The target was an HMA domain-containing protein from the Microgenomates group, possibly one domain of a longer chain: MIKKTYKIKGMHCSSCPMLIEGELEDIGVKSRANYQKQIVEVEIEDERVTDEDIRQAVKRAGYEVEI

The starting binder was an antibody Fv, numbered here sequentially along each chain: VH: EVQLVESGGGLVQPGGSLRLSCAASGYSISSFVMNWVRQAPGKGLEWVGMIEAENGKPRYNQKFKDRFTISVDKSKNTLYLQMNSLRAEDTAVYYCARLDGEDDGYALAYWGQGTLVTVSS VL: DIQMTQSPSSLSASVGDRVTITCRASKTIDDDLAWYQQKPGKAPKLLIYSADTLESGVPSRFSGSGSGTDFTLTISSLQPEDFATYYCQQIYSTRFTFGQGTKVEIK

Co-folded model of the target and the binder:
Amino acid sequence: MIKKTYKIKGMHCSSCPMLIEGELEDIGVKSRANYQKQIVEVEIEDERVTDEDIRQAVKRAGYEVEI
Amino acid sequence: EVQLVESGGGLVQPGGSLRLSCAASGYSISSFVMNWVRQAPGKGLEWVGMIEAENGKPRYNQKFKDRFTISVDKSKNTLYLQMNSLRAEDTAVYYCARLDGEDDGYALAYWGQGTLVTVSS
Amino acid sequence: DIQMTQSPSSLSASVGDRVTITCRASKTIDDDLAWYQQKPGKAPKLLIYSADTLESGVPSRFSGSGSGTDFTLTISSLQPEDFATYYCQQIYSTRFTFGQGTKVEIK
Repeated sequence: MIKKTYKIKGMHCSSCPMLIEGELEDIGVKSRANYQKQIVEVEIEDERVTDEDIRQAVKRAGYEVEI
Repeated sequence: EVQLVESGGGLVQPGGSLRLSCAASGYSISSFVMNWVRQAPGKGLEWVGMIEAENGKPRYNQKFKDRFTISVDKSKNTLYLQMNSLRAEDTAVYYCARLDGEDDGYALAYWGQGTLVTVSS
Repeated sequence: DIQMTQSPSSLSASVGDRVTITCRASKTIDDDLAWYQQKPGKAPKLLIYSADTLESGVPSRFSGSGSGTDFTLTISSLQPEDFATYYCQQIYSTRFTFGQGTKVEIK
């Protein structure tokens, strides 16, 4: 299990973290997005999941990972 | 005062289509994730899907993914549920609900009164 | 998907009784659980969020407890207006699921 934190650009509403968490859940990634901190914390069990997979899931939710 | 009012329910034949509306007042729907939840007569609650109204990105219960579409019209402060290829098992009261919470304590805090959809030949 | 199982499915009780309803999740959901009350012909009403936190305006006779997989809603002294169906809901997964409901009837 790998734990990472990504900085998120553009969360505009207090319940918007659910959309990010949903897209990550769809690719098998457990996560907790935080509106106040503009971050998402992830737990990756499948080593095949890459940073790019995470970035694309966040993008599908309508937001962006800051590098 | 937050209020949610569903409309557009009615009797429809199997295979038909129906669009439900949820008019929100007392807040901007762009500030919250909105949900549809349904309840078949005499049965429990079933989550249909959600949408982030500012960016228009929906998420669905996979059971409905190809037949139901959630959308918003921000200028009317209104949430929609487009239902296609309706079946008898889609007969239910349909509620819209607002997801409240900030980083913790999420719950469906505000509900409309529901609109009844009856699918019957 | 996370299955939520309520117990009992129904119960009969008298005004003044202490009522306990349980909700079990098929996997840990931490404290991401809400309780709702629904009266016939009405929308659900939020009672409790975060497993144990009372929603504003909800009478103090309602309380929630539990974490992980086992949760309890308690009504300390049942009132006539409390005869309703109660639902738990997990919010841990973004694929929200509800318990099947517990109907509380007057004896």

The site centered on the target's helical stretch from Ser15 to Asp26, with Met18 and Leu19 beside the acidic Glu21, Glu23, Glu25 and Asp26. Around it lay loops carrying His12 and Tyr63, and strands carrying Lys30, Arg32 and Glu41. Nothing was measured: the structures were predicted, and each mutation's effect was inferred from a model's assessment of the interface.

## Design 1

Heavy-chain Phe32Leu + Asn55Gly + Tyr106Lys came with light-chain Thr94Leu. Phe32 had grazed the target, while Asn55, Tyr106 and Thr94 hydrogen-bonded to its Ala61, Ser14 and Glu25, respectively. The combination was computed to be strongly unfavorable, and the start remained the working design. No reliable pose emerged, so the contacts offered no explanation.

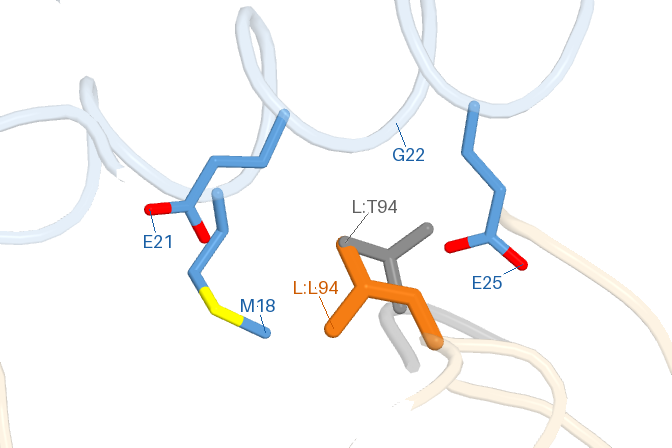
Light-chain Thr94Leu near target Met18 and Glu25, with the old side chain gray, the new one orange and target residues blue. The close-ups each come from a single predicted structure, whose polar contacts are dashed; the text counts only contacts that most of the models share.

## Design 2

Heavy-chain Glu52Asp shortened a CDR-H2 side chain lying against target Cys16 and Leu19. By the model, this version was more likely to bind, and it became the working design. Asp52 hydrogen-bonded to target His12 and Tyr63, suggesting that the shorter reach positioned its carboxylate better. Light-chain Arg95 also gained a salt bridge to target Glu25.

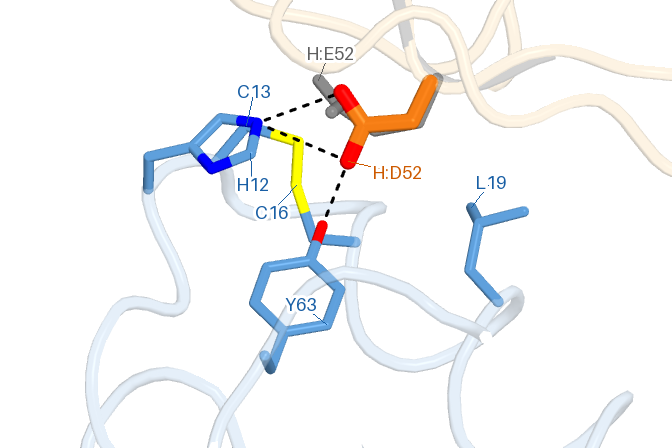
Heavy-chain Glu52Asp near target His12, Leu19 and Tyr63.

## Design 3

In heavy-chain Pro58Thr + Gly101Ala + Asp104Tyr + Ala107Tyr, only Gly101 had a steady contact, a backbone hydrogen bond to target Ser14. The set was computed to be favorable and was carried forward.

Tyr104 in CDR-H3 lay against target Arg32 and Asn34 and hydrogen-bonded to Glu41, which an aspartate would tend to repel. Ala101 met target Ser14 and Ser15, Thr58 made little contact, and Tyr107 nothing steady. Heavy-chain Tyr106 gained hydrogen bonds to target Met18 and Glu21, while heavy-chain Glu102 and Asp103 lost contacts. Tyr104 was a plausible contributor, but was not tested alone.

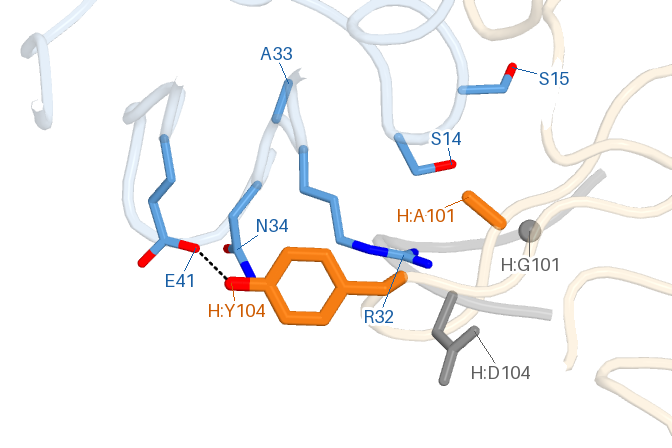
Heavy-chain Gly101Ala + Asp104Tyr near target Ser15, Arg32 and Glu41.

## Design 4

Light-chain Ser93Trp + Thr94Glu replaced two CDR-L3 residues hydrogen-bonded to target Glu25. The pair was computed to be unfavorable and was dropped. Trp93 only rested against Glu25, and Glu94 sat near target Glu25 and Asp26, probably exchanging hydrogen bonds for repulsion.

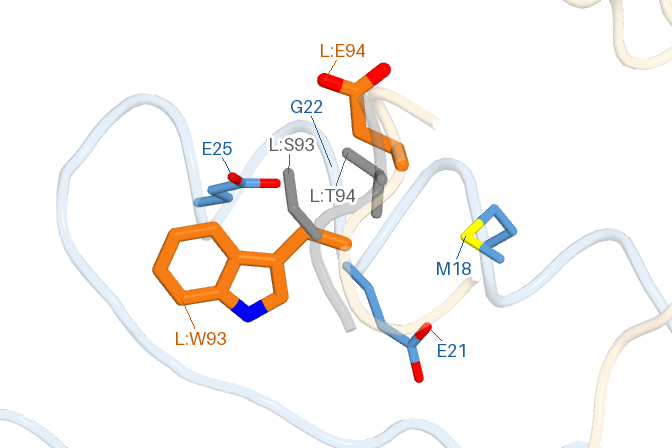
Light-chain Ser93Trp + Thr94Glu near target Glu21 and Glu25.

## Design 5

Heavy-chain Arg59Tyr accompanied light-chain Tyr92Asp + Ser93His + Phe96Ile. Arg59 had salt-bridged target Glu23 and Asp26; the light-chain residues touched target Lys30, Glu25 and Met18, respectively. The model made binding far less likely, so the working design stood. Tyr59 hydrogen-bonded to Glu23 without supplying charge, Asp92 approached the like-charged Glu25, His93 shifted to target Glu21, and Ile96 lost Met18. The acidic patch was probably less well matched.

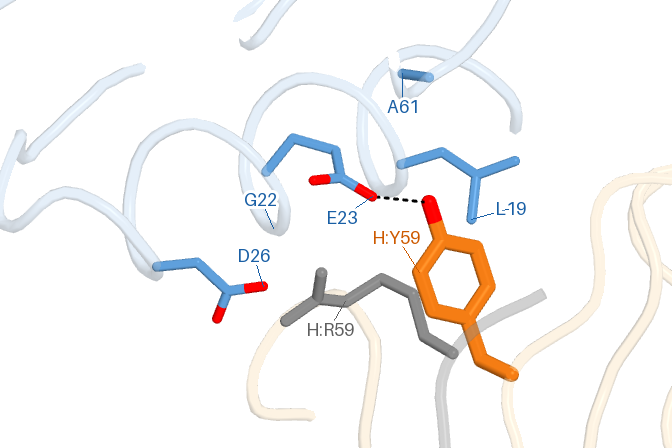
Heavy-chain Arg59Tyr near target Glu23 and Asp26.

## Design 6

Heavy-chain Ser30Thr + Gly105Ala altered a residue grazing target His12 and Cys13 and another without steady contact. Computed to be favorable, both entered the working design. Their own contacts were unchanged, though heavy-chain Tyr104 now also packed against target Glu41. Alanine may have steadied CDR-H3, since it restricts the backbone more than glycine, but neither mutation was isolated.

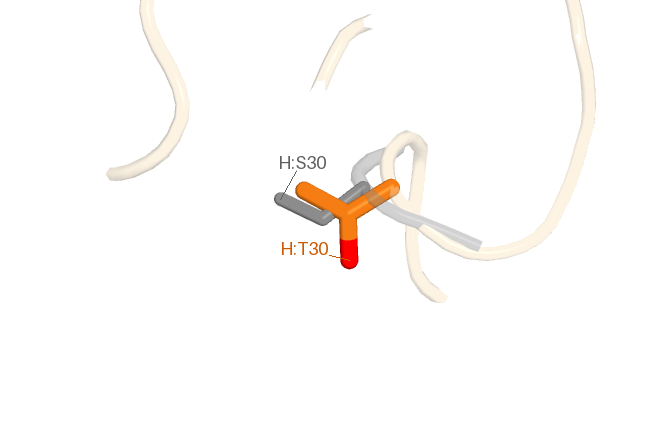
Heavy-chain Ser30Thr, with no target residue close enough to draw.

## Design 7

Heavy-chain Asp52Arg + Arg59Tyr + Tyr104Trp joined light-chain Arg95Asn. Asp52 had bonded to target His12 and Tyr63, Tyr104 to Glu41, and both arginines to the acidic patch. This design was much less likely to bind, by the model, and was discarded. Both arginines' salt bridges vanished, Arg52 kept Tyr63 but lost His12, and Trp104 packed without hydrogen bonding. New contacts elsewhere apparently could not compensate.

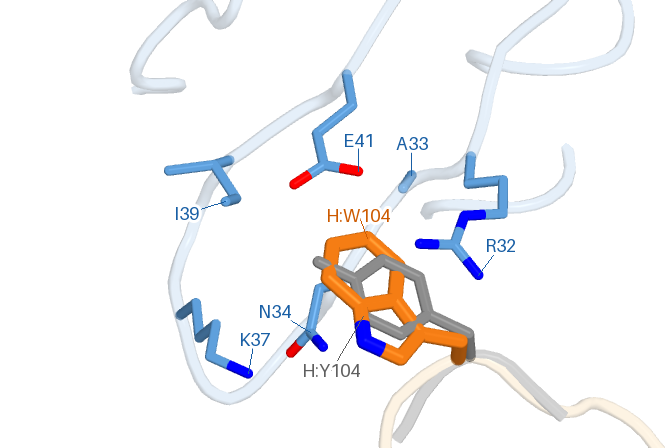
Heavy-chain Tyr104Trp near target Arg32, Ile39 and Glu41.

## Design 8

Heavy-chain Arg59Trp, at the residue bridging target Glu23 and Asp26, was paired with light-chain Asp30Glu, which sat loosely by target Arg32. The computed effect was strongly unfavorable, and neither was kept. Trp59 covered both acids without pairing with them, while Glu30 stayed peripheral. Bulk seemed a poor substitute for positive charge.

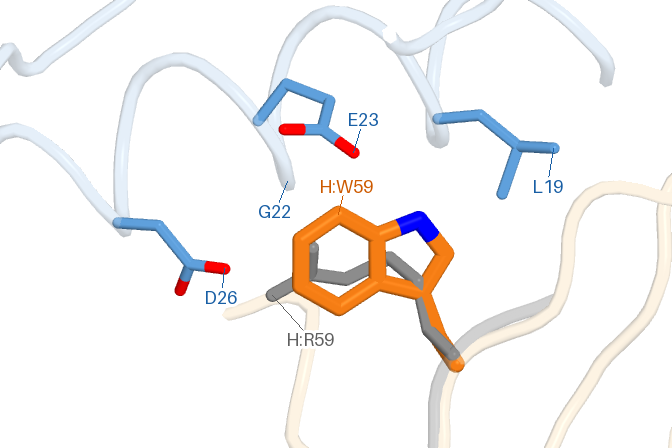
Heavy-chain Arg59Trp near target Leu19, Glu23 and Asp26.

## Design 9

Heavy-chain Thr30Val changed a residue skimming target His12 and Cys13, and light-chain Thr94Glu one bonded to target Glu25 through both backbone and hydroxyl. Binding became less likely, by the model, and the working design held. Val30 remained marginal. Glu94 kept only the backbone bond, and light-chain Arg95 lost its bridge to Glu25, making position 94 the likelier cause.

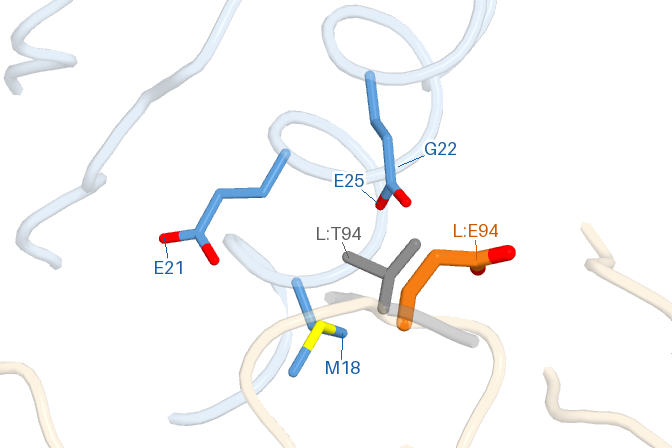
Light-chain Thr94Glu near target Met18 and Glu25.

## Design 10

Heavy-chain Asp52Gln + Lys57Gln + Ala101Gly + Tyr104Asp changed residues touching, respectively, target His12 and Tyr63, Ala61 and Gly62, Ser15, and the strands around Arg32. They were computed to be highly unfavorable and were set aside. Gln52 lost both hydrogen bonds, Gln57 kept only Ala61, and Asp104 reached only target Asn34. Gly101 regained its bond to target Ser14, evidently too little in return.

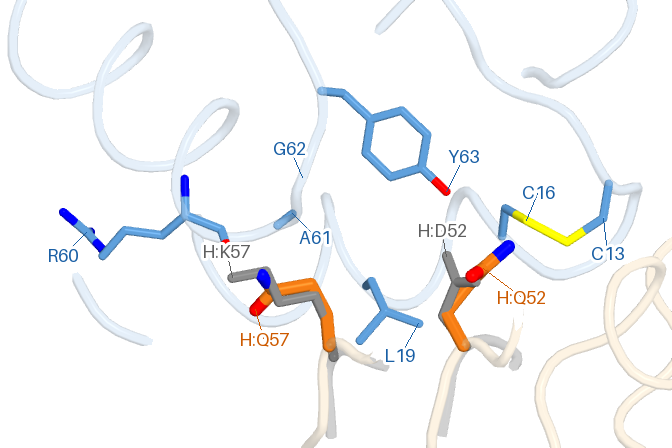
Heavy-chain Asp52Gln + Lys57Gln near target Cys16, Ala61 and Tyr63.

## Design 11

Heavy-chain Thr30Glu + Phe32Met + Tyr104Gly + Tyr106Trp altered two marginal CDR-H1 residues and the tyrosines bonded to target Glu41 and Glu21. The model rated binding much less likely, leaving the working design unchanged. Glu30 and Met32 stayed marginal, Gly104 gave up nearly all strand contact, and Trp106 packed without hydrogen bonds. Losing the tyrosines probably mattered most.

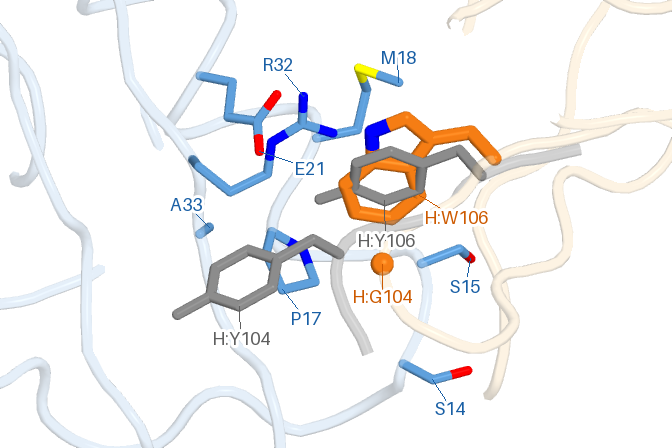
Heavy-chain Tyr104Gly + Tyr106Trp near target Met18, Glu21 and Arg32.

## Design 12

Heavy-chain Ser31Asp added charge at a position brushing target Cys13 and Ser14. It was computed to be neutral and was not adopted. Asp31 was just as loosely engaged, apparently finding no partner.

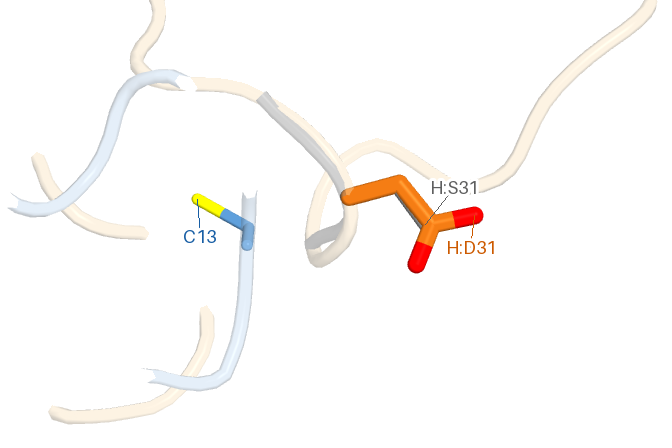
Heavy-chain Ser31Asp near target Cys13.

## Design 13

Heavy-chain Ser31Asp + Glu54Gly combined that peripheral mutation with removal of a side chain resting on target His12. Binding was about as likely as before, by the model, and the working design stayed. Gly54 scarcely reached His12, suggesting that this contact contributed little.

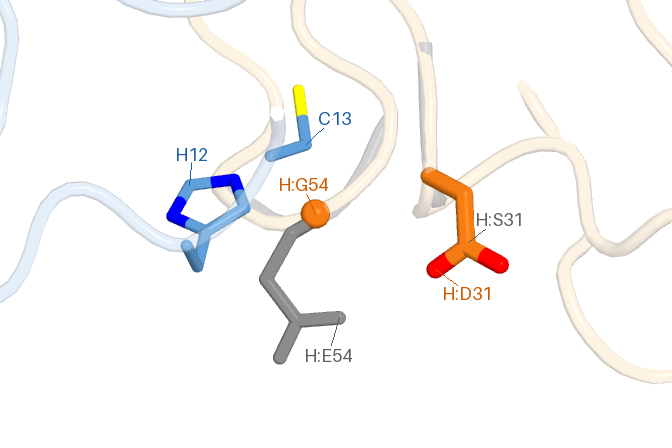
Heavy-chain Ser31Asp + Glu54Gly near target His12 and Cys13.

## Design 14

Light-chain Thr94Leu came alone, at the residue nestled against target Met18, Glu21 and Gly22 and bonded to Glu25. It was computed to be strongly unfavorable and was rejected. Leu94 preserved the packing and backbone bond but had no hydroxyl for Glu25. Light-chain Arg95 also lost Glu25, and light-chain Tyr92 its bond to target Lys30. The small polar threonine seemed to support a whole network.

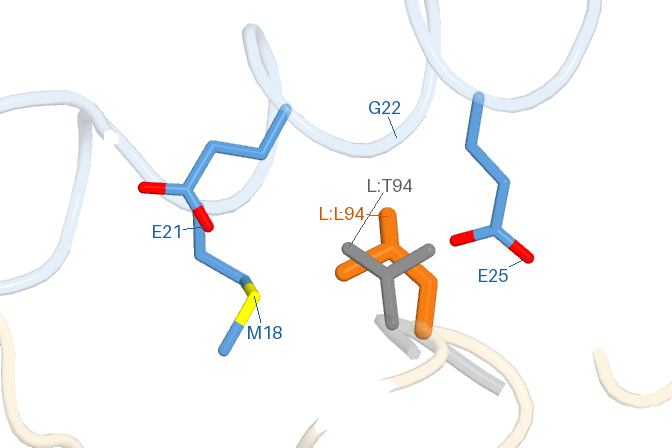
Light-chain Thr94Leu near target Met18, Gly22 and Glu25.

## Design 15

Heavy-chain Ser31Asp returned with light-chain Ile91Trp, where isoleucine had only grazed target Met18. The computed effect was roughly neutral, so neither was retained. Trp91 added no real contact. Heavy-chain Arg59 and light-chain Arg95 each lost one salt bridge, perhaps tolerated because both still paired with target Asp26.

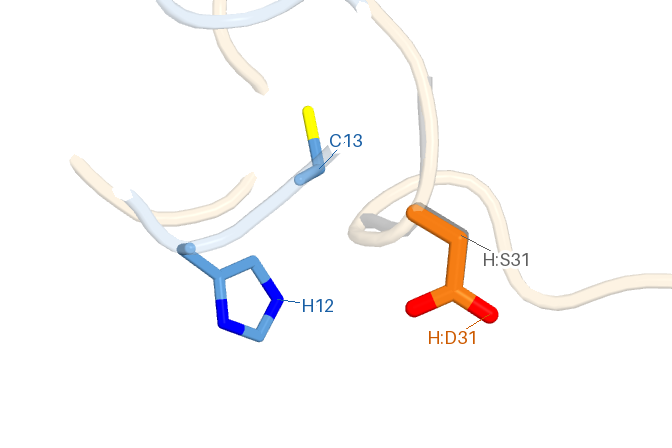
Heavy-chain Ser31Asp near target His12 and Cys13.

## Design 16

Heavy-chain Ser31Lys + Arg59Gln came with light-chain Asp32Trp + Thr94Arg. Ser31 had been peripheral, Arg59 bridged target Glu23 and Asp26, Asp32 bridged target Arg32, and Thr94 bonded to target Glu25. The result was far less likely to bind, by the model, and was abandoned. Gln59 and Trp32 lost the salt bridges, and Arg94 formed none despite the nearby acids. Positive charge apparently needed the right geometry too.

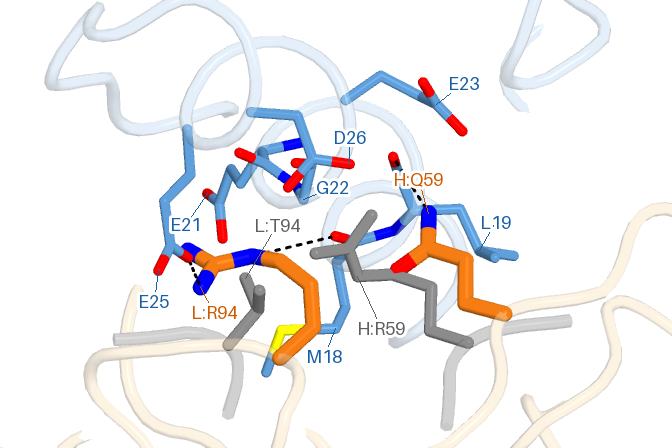
Heavy-chain Arg59Gln and light-chain Thr94Arg near target Glu23, Glu25 and Asp26.

## Design 17

Heavy-chain Met50Tyr + Ala101Gln + Tyr106Ser accompanied light-chain Ile91Phe. The heavy-chain residues had together covered target Ser15, Met18, Leu19 and Glu21, with Ile91 just reaching Met18. The set was computed to be very unfavorable and was not kept. Tyr50 bonded to Met18's backbone but left Leu19, Gln101 moved to target Pro17, and Ser106 and Phe91 made little or no contact. Looser packing around the helix was a likely cause.

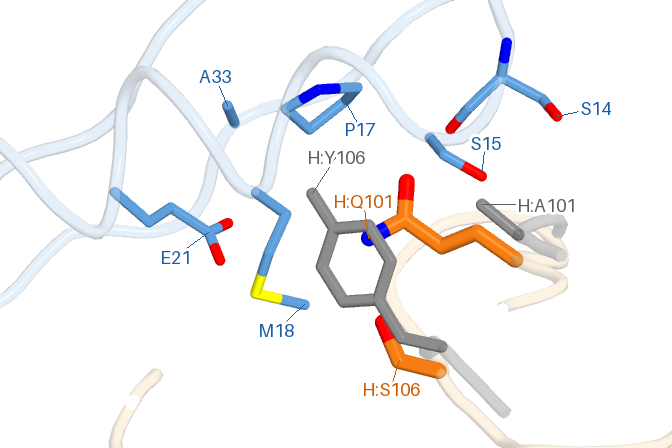
Heavy-chain Ala101Gln + Tyr106Ser near target Ser15, Pro17 and Met18.

## Design 18

Heavy-chain Ser31Gly + Asn55Ser + Tyr104Phe joined light-chain Thr94Val. Ser31 had been marginal; the others hydrogen-bonded to target Ala61, Glu41 and Glu25, respectively. By the model, binding was much less likely, and the working design remained. Phe104 and Val94 kept most packing, but they and Ser55 lost their side-chain hydrogen bonds. Similar shape seemed insufficient without the polar groups.

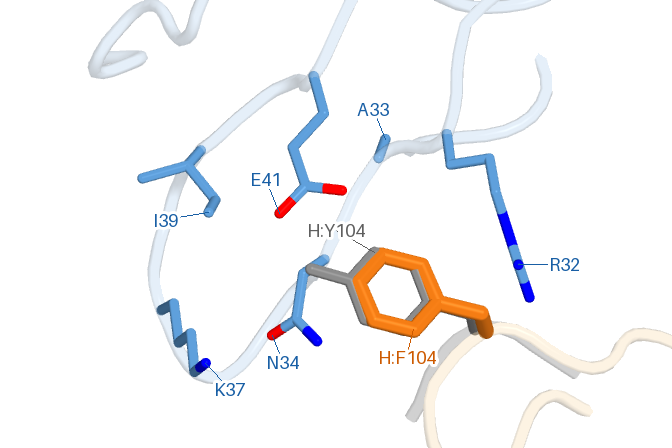
Heavy-chain Tyr104Phe near target Arg32, Asn34 and Glu41.

## What the predictions favor

Design 6 was the best overall, computed to be far more favorable than the start, with a confidently predicted interface. It carried heavy-chain Ser30Thr + Glu52Asp + Pro58Thr + Gly101Ala + Asp104Tyr + Gly105Ala + Ala107Tyr: VH: EVQLVESGGGLVQPGGSLRLSCAASGYSITSFVMNWVRQAPGKGLEWVGMIDAENGKTRYNQKFKDRFTISVDKSKNTLYLQMNSLRAEDTAVYYCARLDAEDYAYYLAYWGQGTLVTVSS VL: DIQMTQSPSSLSASVGDRVTITCRASKTIDDDLAWYQQKPGKAPKLLIYSADTLESGVPSRFSGSGSGTDFTLTISSLQPEDFATYYCQQIYSTRFTFGQGTKVEIK

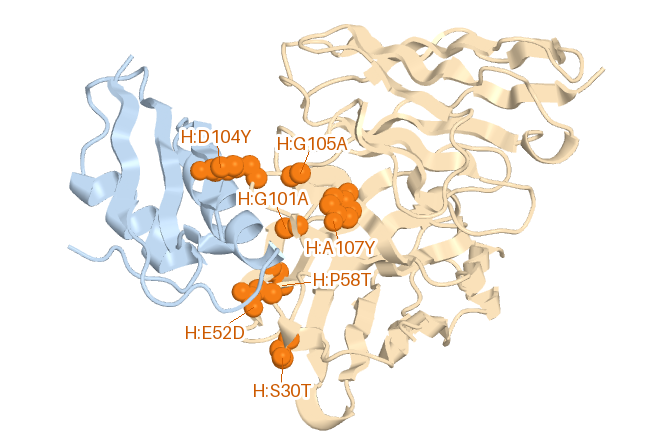
The final complex, with the target pale blue, the binder pale orange and side chains differing from the start as orange spheres.

The predictions favored hydrophobic cover for target Met18 and Leu19, supplied by heavy-chain Val33, Met50, Leu99 and Tyr106 and light-chain Phe96, ringed by precise polar contacts. Single mutations gave the clearest evidence: a short aspartate at heavy-chain 52 for target His12 and Tyr63, and threonine's hydroxyl at light-chain 94 for target Glu25.

Combined mutations suggested keeping arginines at heavy-chain 59 and light-chain 95 for the acidic patch, and tyrosines at heavy-chain 104 and 106 for target Glu41 and Glu21. Heavy-chain 31 and 54 and light-chain 91 tolerated some change without predicted gain. The predictions argued against placing acids beside target Glu25 and Asp26, stripping aromatic packing from CDR-H3, or trading a well-placed hydroxyl or charge for hydrophobic bulk.